A methionine on a helix of the ribonuclease VapC lies at the heart of this binding site, where both helices of a 69-residue minibinder meet it. The effects on binding described here, like the structures, are computed and have not been measured.

Target sequence: MASPRRQSSHRPPGKDGHVVLVDTHIISELMRRNPDPKVMEWFGRTPSIAVSVVTVDEIVYELSRRAMQPLRQRFDEFLVNIQILDLDYRIARRAGELRGALAAHGIVRHPSDMHIAATAQVHALTLVTRNVREFENCGIPLLNPYGG

Starting binder sequence: MSREVVRRFEELREALRRRAARLAAEIARRRGAGSDPDVIRELQQQLGFALGVIWLLDTILEEDARRRR

Structure prediction before any mutation:
Amino acid sequence: MASPRRQSSHRPPGKDGHVVLVDTHIISELMRRNPDPKVMEWFGRTPSIAVSVVTVDEIVYELSRRAMQPLRQRFDEFLVNIQILDLDYRIARRAGELRGALAAHGIVRHPSDMHIAATAQVHALTLVTRNVREFENCGIPLLNPYGG
Amino acid sequence: MSREVVRRFEELREALRRRAARLAAEIARRRGAGSDPDVIRELQQQLGFALGVIWLLDTILEEDARRRR
């Protein structure tokens, strides 16, 4: 994807074509003692990534619940190097629309997944996830770095 | 970790070190040429991410080495 013509203003992450949104499960893999080498190698080929604040919430919750200070410090250091995308009004509204539309067709999804899907949609990002089934009806590009 | 996985991570780290060096050199060249600040920022983000993955690999490999000591 070619970059759009630039103004001096800040560009959204998806306009560059270099950034993908990574879900919580993938970030959790990086925090394991022995991460899956397929996932690590995928990260090595990726120019840059973004995560939702929803993923930050979920990871920090788990690390805080387990009282894992060294892993907490590892996560904090890793976050310095990636883009963190907030849940603003547009994303919250889109997430509600996605979840509601799917529910109207009998498909029930977790609100956090819809917040992540909406983040990908609003920023025009590919979502990197192992759980492609949870997102297949959201109209966003999906990538599974585990090879499935 | 298995010896094969350790080798894969070591090779990945070395490839990322080379990428980081190329990005740093490109950033320096573009600053000297007065390139678009947004292009430089994109390269800085890519460099930061590569360094972050290198750091993560260092941490994983160091921990594994301690376990096998």
């Amino acid at each position: 994807m070619a970059s759009p013509r630039r103004q001096s203003s800040h560009r959204p992450p998806g306009k560059d074509g270099h950034v993908v949104l990574v879900d919580t499960h993938i970030i959790s893999e990086l925090m394991r003692r022995n991460p899956d080498p397929k996932v690590m190698e995928w990260f090595g080929r990726t120019p840059s990534i973004a995560v939702s604040v929803v993923t930050v919430d979920e990871i920090v919750y788990e690390l805080s619940r387990r009282a894992m200070q060294p892993l907490r410090q590892r996560f904090d250091e890793f976050l310095v190097n990636i883009q963190i995308l907030d849940l603003d009004y547009r994303i919250a509204r889109r997430a509600g629309e996605l979840r509601g539309a799917l529910a109207a067709h009998g498909i029930v999804r977790h609100p956090s997944d819809m917040h992540i899907a909406a983040t990908a949609q609003v920023h025009a990002l590919t979502l990197v996830t192992r759980n492609v089934r949870e997102f297949e009806n959201c109209g966003i590009p999906l990538l599974n770095p585990y090879g499935g | 970790m298995s010896r094969e996985v350790v080798r894969r991570f070591e090779e990945l780290r070395e490839a990322l070190r080379r990428r980081a060096a190329r990005l740093a050199a490109e950033i320096a060249r573009r600053r000297g040429a007065g390139s678009d600040p947004d292009v430089i920022r994109e390269l800085q983000q890519q460099l930061g991410f590569a360094l972050g993955v290198i750091w993560l690999l260092d941490t994983i490999l160091e921990e594994d080495a301690r376990r096998r000591r």

That methionine, target Met40, touches binder Phe9 and Leu12 from the first helix and Leu56 and Leu57 from the second. Each mutant below carries one mutation in the binder and is compared with the parent, meaning the best design so far. A mutation is carried forward only when its mutant becomes the parent.

## Arginine 41 to valine

Binder Arg41, in the second helix, has no lasting contact with the target. Changing it to valine leaves predicted affinity about the same. Valine finds no partner either, so the position probably contributes little to the interface.

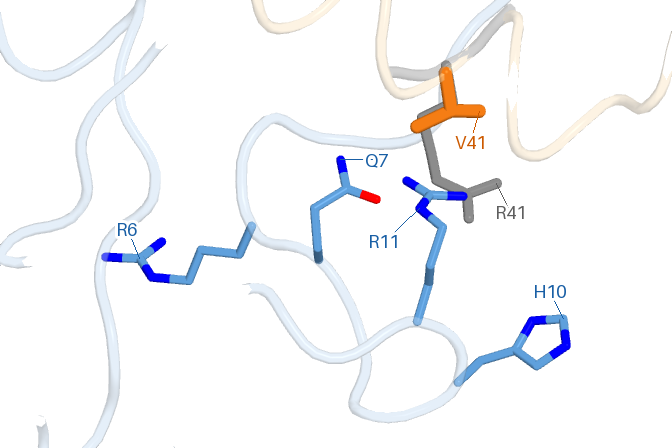
Arginine 41 to valine, with the old side chain in gray, the new one in orange, and target Arg6, Gln7, His10 and Arg11 in blue. Each close-up shows one of several predicted models, with close polar atoms joined by dashes; only those that persist from model to model count as bonds in the text.

## Glutamate 42 to glutamine

Next along the helix, binder Glu42 rests against target Asp16, bringing negative charges together. The glutamine mutant ranks level with the parent. Gln42 still touches Asp16, while binder Arg41 meets target Arg11 and binder Arg67 hydrogen-bonds to target Asn34. The repulsion may cost little to begin with, perhaps because water screens it.

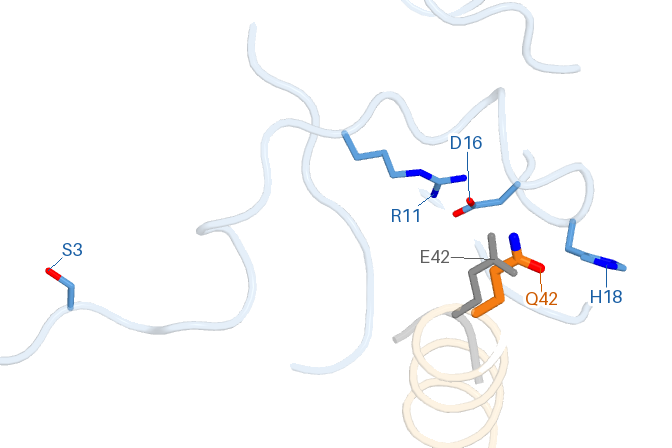
Glutamate 42 to glutamine, with target Ser3, Arg11, Asp16 and His18.

## Aspartate 38 to glutamine

Binder Asp38, also in the second helix, only grazes target Arg11. Glutamine here is predicted to leave binding essentially unchanged. It makes no stable target contact, and although binder Arg67 again gains a hydrogen bond to target Asn34, neither difference seems to matter much.

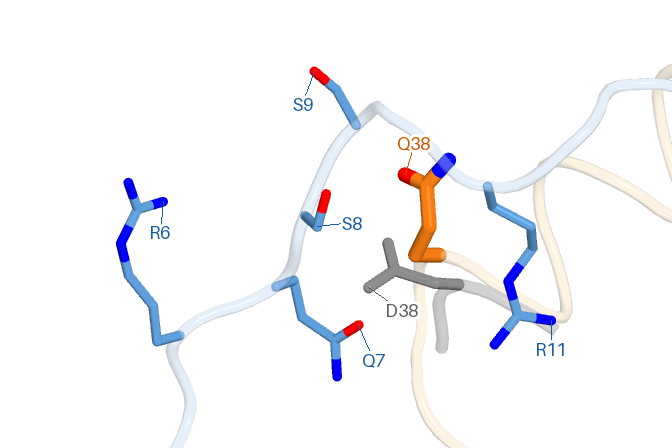
Aspartate 38 to glutamine, with target Arg6, Gln7, Ser8, Ser9 and Arg11.

## Leucine 56 to arginine

From the second helix, binder Leu56 nestles against target Leu30, Met40 and Arg74. With arginine in its place, the design underperforms in silico.

Arg56 hydrogen-bonds to the backbone of target Leu30, Met31 and Arg32 and touches Met31 and Met40, but it brings a positive charge close to target Arg74. Among other shifts, binder Trp55 loses contact with Arg74. Repulsion and the loss of a compact nonpolar side chain probably outweigh the new bonds.

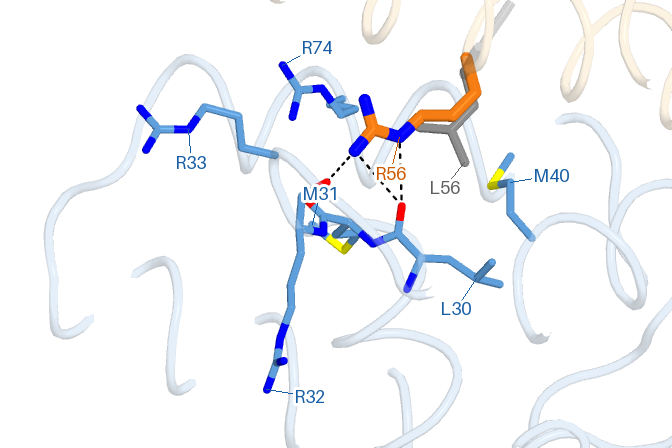
Leucine 56 to arginine, with target Leu30, Met31, Arg32, Met40 and Arg74.

## Arginine 8 to lysine

In the first helix, binder Arg8 leans on target Pro37 and forms a salt bridge with target Glu41. The mutation to lysine is predicted to weaken binding. Lys8 keeps the charge but scarcely reaches either partner, which suggests that arginine's greater length and broad guanidinium group are needed to hold the bridge.

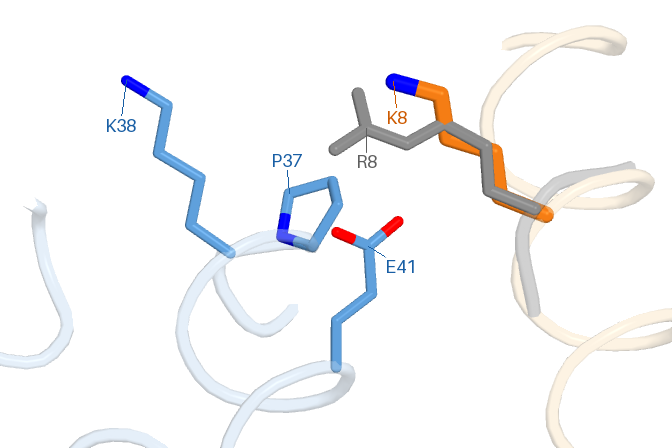
Arginine 8 to lysine, with target Pro37, Lys38 and Glu41.

## Leucine 57 to phenylalanine

Binder Leu57, in the second helix, lies against target Met40. Predicted affinity is far lower with phenylalanine.

The ring still touches Met40. Elsewhere, binder Arg8 leaves target Pro37, and binder Arg19 gains a hydrogen bond to the backbone of target Thr46. These modest changes do not explain so large a drop, though the rigid ring may fit poorly where leucine sits.

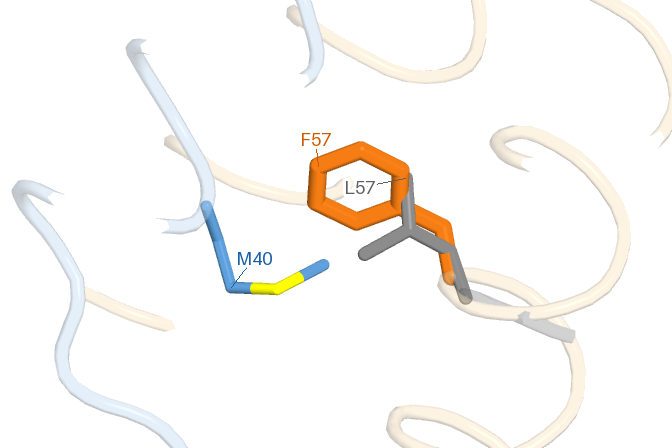
Leucine 57 to phenylalanine, with target Met40.

## Valine 5 to threonine

Early in the first helix, binder Val5 touches target Pro37. The threonine mutant is about as likely to bind as the parent, by the model. Threonine has nearly the same branched shape and keeps the contact, so shape may count for more than polarity here.

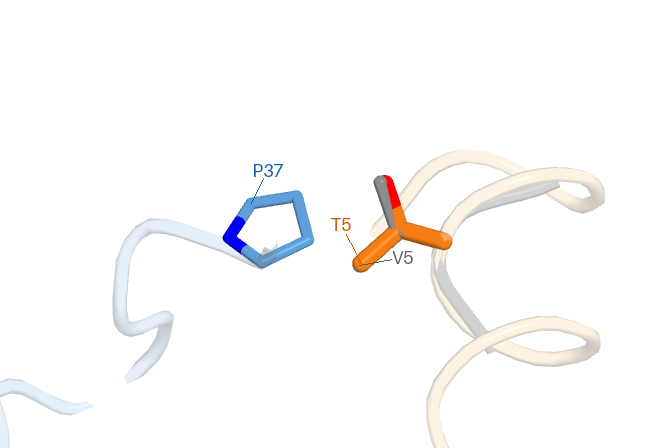
Valine 5 to threonine, with target Pro37.

## Arginine 8 to alanine

This mutation trims binder Arg8, the partner of target Pro37 and Glu41, to a methyl group. The mutant ranks lower than the parent. Ala8 has no persistent target contact, and binder Leu12 also loses touch with target Glu41. As with lysine, the missing salt bridge is a likely cause.

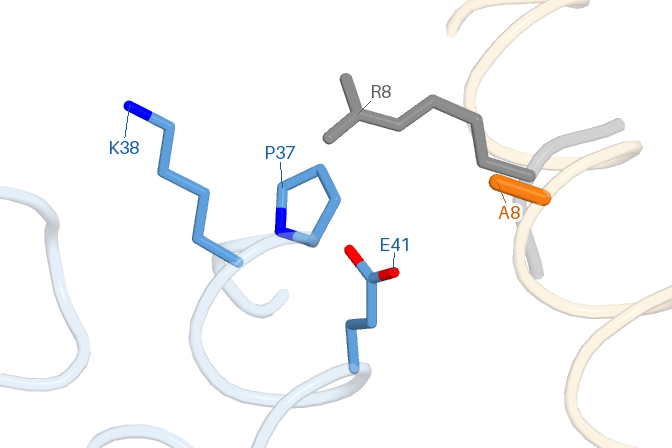
Arginine 8 to alanine, with target Pro37, Lys38 and Glu41.

## Tryptophan 55 to proline

Binder Trp55 lays its ring from the second helix against target Arg74 and Glu77. Proline makes the design less likely to bind, by the model. Pro55 holds neither contact, and neighboring binder Leu56 parts from target Met40. Proline also lacks the backbone amide hydrogen that helices rely on, so distortion may add to the cost of losing the ring.

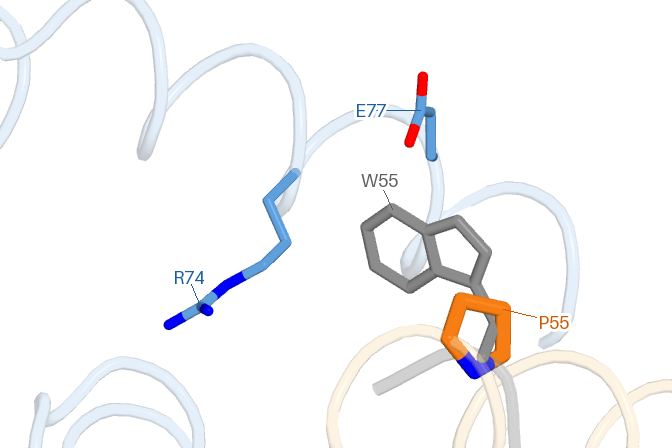
Tryptophan 55 to proline, with target Arg74 and Glu77.

## Phenylalanine 49 to histidine

Binder Phe49, in the second helix, sits among target Phe43, Thr46, Pro47, Ser48, Ile49, Phe78 and Ile82. The histidine mutant outperforms the starting design in silico and becomes the parent.

His49 stays against target Phe43, Pro47, Ser48 and Ile49 and adds hydrogen bonds to the backbone of Phe43 and Thr46. Binder Val53 now meets target Phe43 and Gly44, although binder Leu56 loses target Leu30. Histidine probably suits this spot because it remains a flat ring while offering polar atoms to the target's backbone.

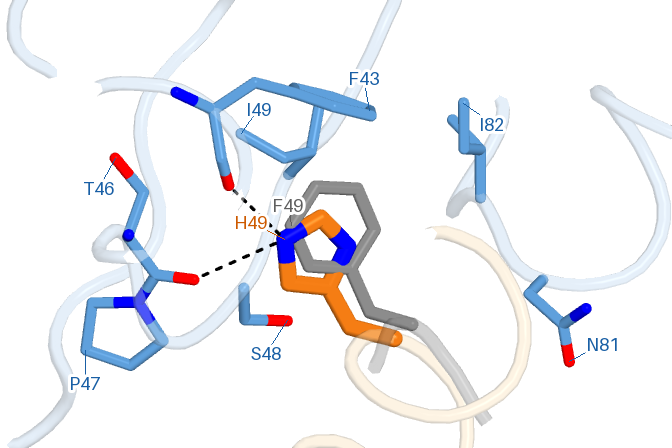
Phenylalanine 49 to histidine, with target Phe43, Thr46, Pro47, Ser48 and Ile49.

## Arginine 8 to phenylalanine

In the new parent, binder Arg8 still touches target Pro37 and pairs with target Glu41. Phenylalanine is predicted to weaken binding greatly. Its ring reaches both residues but cannot form a salt bridge, while binder Leu12 loses target Glu41 and binder Leu56 loses target Phe78. Taken with lysine and alanine, this suggests that neither bulk nor charge alone replaces arginine.

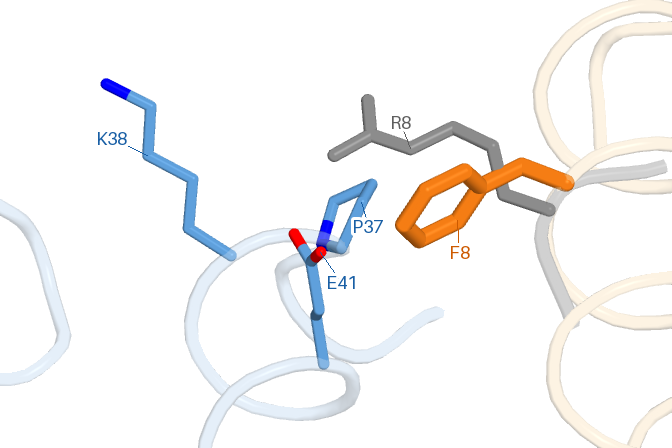
Arginine 8 to phenylalanine, with target Pro37, Lys38 and Glu41.

## Glycine 52 to alanine

Binder Gly52, in the second helix, makes only glancing contact with target Asn81. With alanine, the ranking hardly moves. The added methyl group touches target Phe78 and Ile82, and binder Leu56 regains target Leu30. There appears to be room for alanine, but the extra contacts bring no clear predicted benefit.

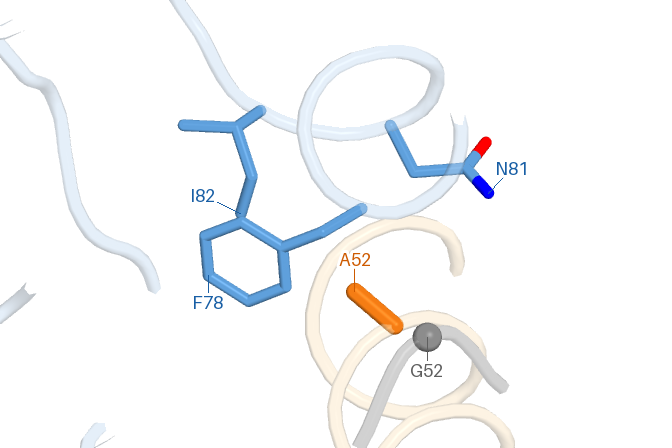
Glycine 52 to alanine, with target Phe78, Asn81 and Ile82.

## Leucine 16 to tyrosine

Binder Leu16, in the first helix, rests on target Gly44. The tyrosine mutant ranks far lower than the parent. The model cannot place this binder reliably on the target, so there are no new contacts to interpret. One possibility is that the long ring cannot fit so close to the target's backbone.

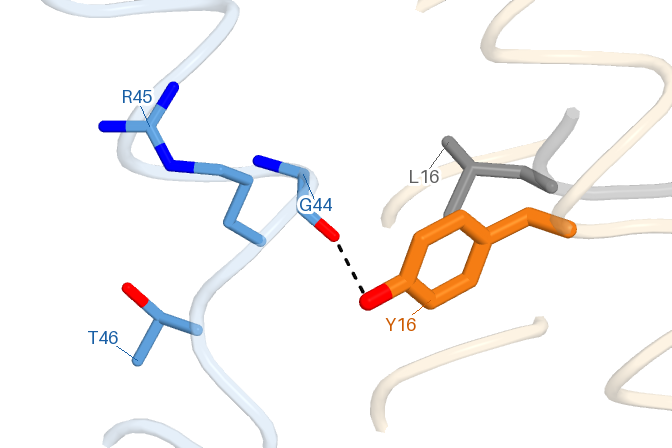
Leucine 16 to tyrosine, with target Gly44, Arg45 and Thr46.

## Isoleucine 60 to threonine

Late in the second helix, binder Ile60 contacts target Pro35. Predicted affinity with threonine is similar to the parent's.

Thr60 keeps that contact, and both it and binder Thr59 hydrogen-bond to target Arg74. Binder Leu56 picks up target Leu30 and Phe43, but binder Glu63 loses its salt bridge with Arg74. The gains and the loss may roughly cancel.

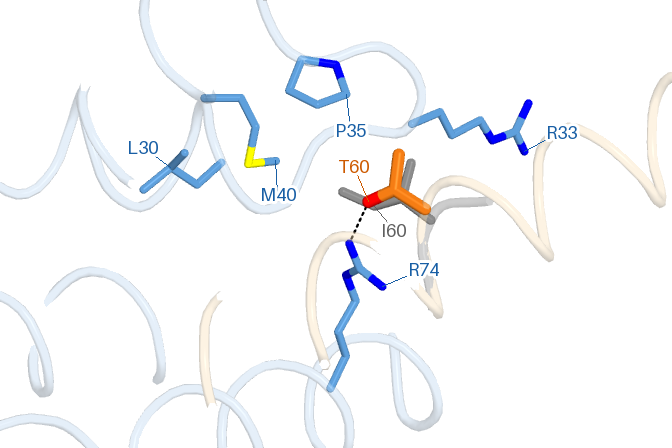
Isoleucine 60 to threonine, with target Leu30, Arg33, Pro35, Met40 and Arg74.

## Phenylalanine 9 to methionine

From the first helix, binder Phe9 spans target Pro35, Pro37 and Met40. The methionine mutant underperforms in silico. Met9 touches target Pro37, Met40 and Glu41 but no longer Pro35, and binder Leu56 loses target Phe78. Aromatic rings stack well against proline, and a narrow, flexible chain probably covers this patch less effectively.

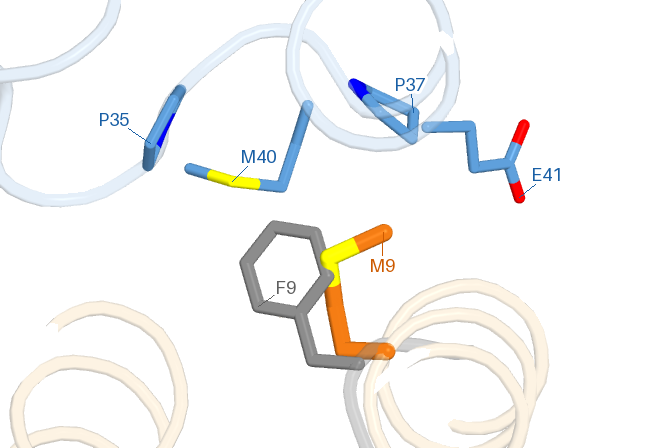
Phenylalanine 9 to methionine, with target Pro35, Pro37, Met40 and Glu41.

## Leucine 16 to asparagine

Here asparagine replaces binder Leu16, which lies against target Gly44. The mutation is predicted to strengthen binding, and this mutant, which also carries His49, becomes the parent.

Asn16 hydrogen-bonds to the backbone of Gly44. Binder Arg19 gains a hydrogen bond to the backbone of target Thr46, binder Arg67 bonds to target Asn34, and binder Leu56 meets target Phe43. Glycine leaves the backbone accessible, and asparagine, close to leucine in size, can likely use it without the crowding suspected for tyrosine.

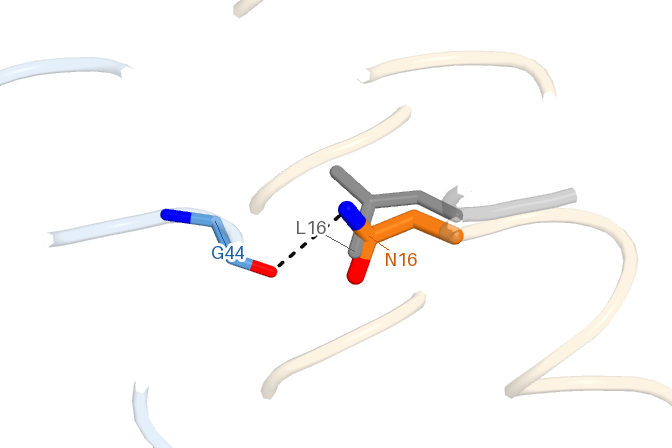
Leucine 16 to asparagine, with target Gly44.

## Histidine 49 to lysine

Binder His49 hydrogen-bonds to the backbone of target Phe43 and Thr46 and fits against Phe43, Pro47, Ser48 and Ile49. With lysine, the design is far less likely to bind, by the model. No dependable arrangement of the complex emerges, so any explanation is tentative. Both phenylalanine and histidine supply a ring, which a flexible, charged chain may be unable to replace.

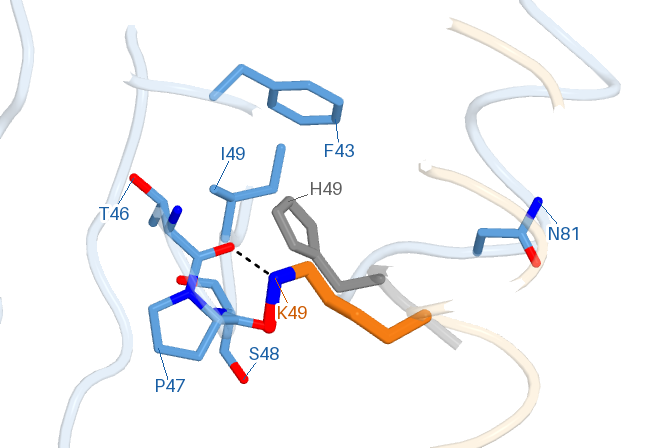
Histidine 49 to lysine, with target Phe43, Thr46, Pro47, Ser48 and Ile49.

## What the target wants

The best design combines phenylalanine 49 to histidine with leucine 16 to asparagine. It ranks far higher than the starting binder, and its interface is predicted with confidence.

Final binder sequence: MSREVVRRFEELREANRRRAARLAAEIARRRGAGSDPDVIRELQQQLGHALGVIWLLDTILEEDARRRR

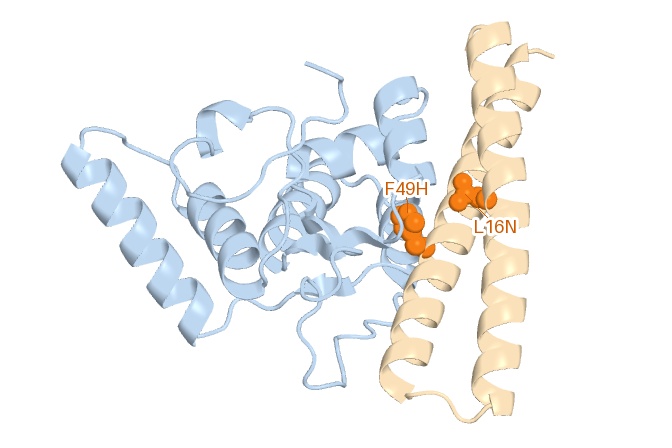
The final complex, with the target in pale blue, the binder in pale orange, and the side chains that differ from the start as orange spheres.

The predictions favor a binder that hydrogen-bonds to the target's backbone at Phe43, Gly44 and Thr46, where a helix gives way to a loop. A polar ring at binder position 49 and a compact amide at 16 serve this purpose, supported by binder Arg19.

Around target Met40 and the nearby prolines, the model prefers well-fitted nonpolar side chains: phenylalanine at binder position 9 and leucines at 56 and 57. It also favors binder Arg8 for the salt bridge with target Glu41, and binder Trp55 against target Arg74, Glu77 and Phe78, although tryptophan is compared only with proline.

The binder changes to avoid most, by these predictions, are aromatic rings at 8, 16 and 57 and lysine at 49. Shortening Arg8, or placing methionine at 9, proline at 55 or arginine at 56, also lowers predicted affinity. Binder positions 5, 38, 41, 42, 52 and 60 accept the mutations tried without clear gain, even where new contacts form.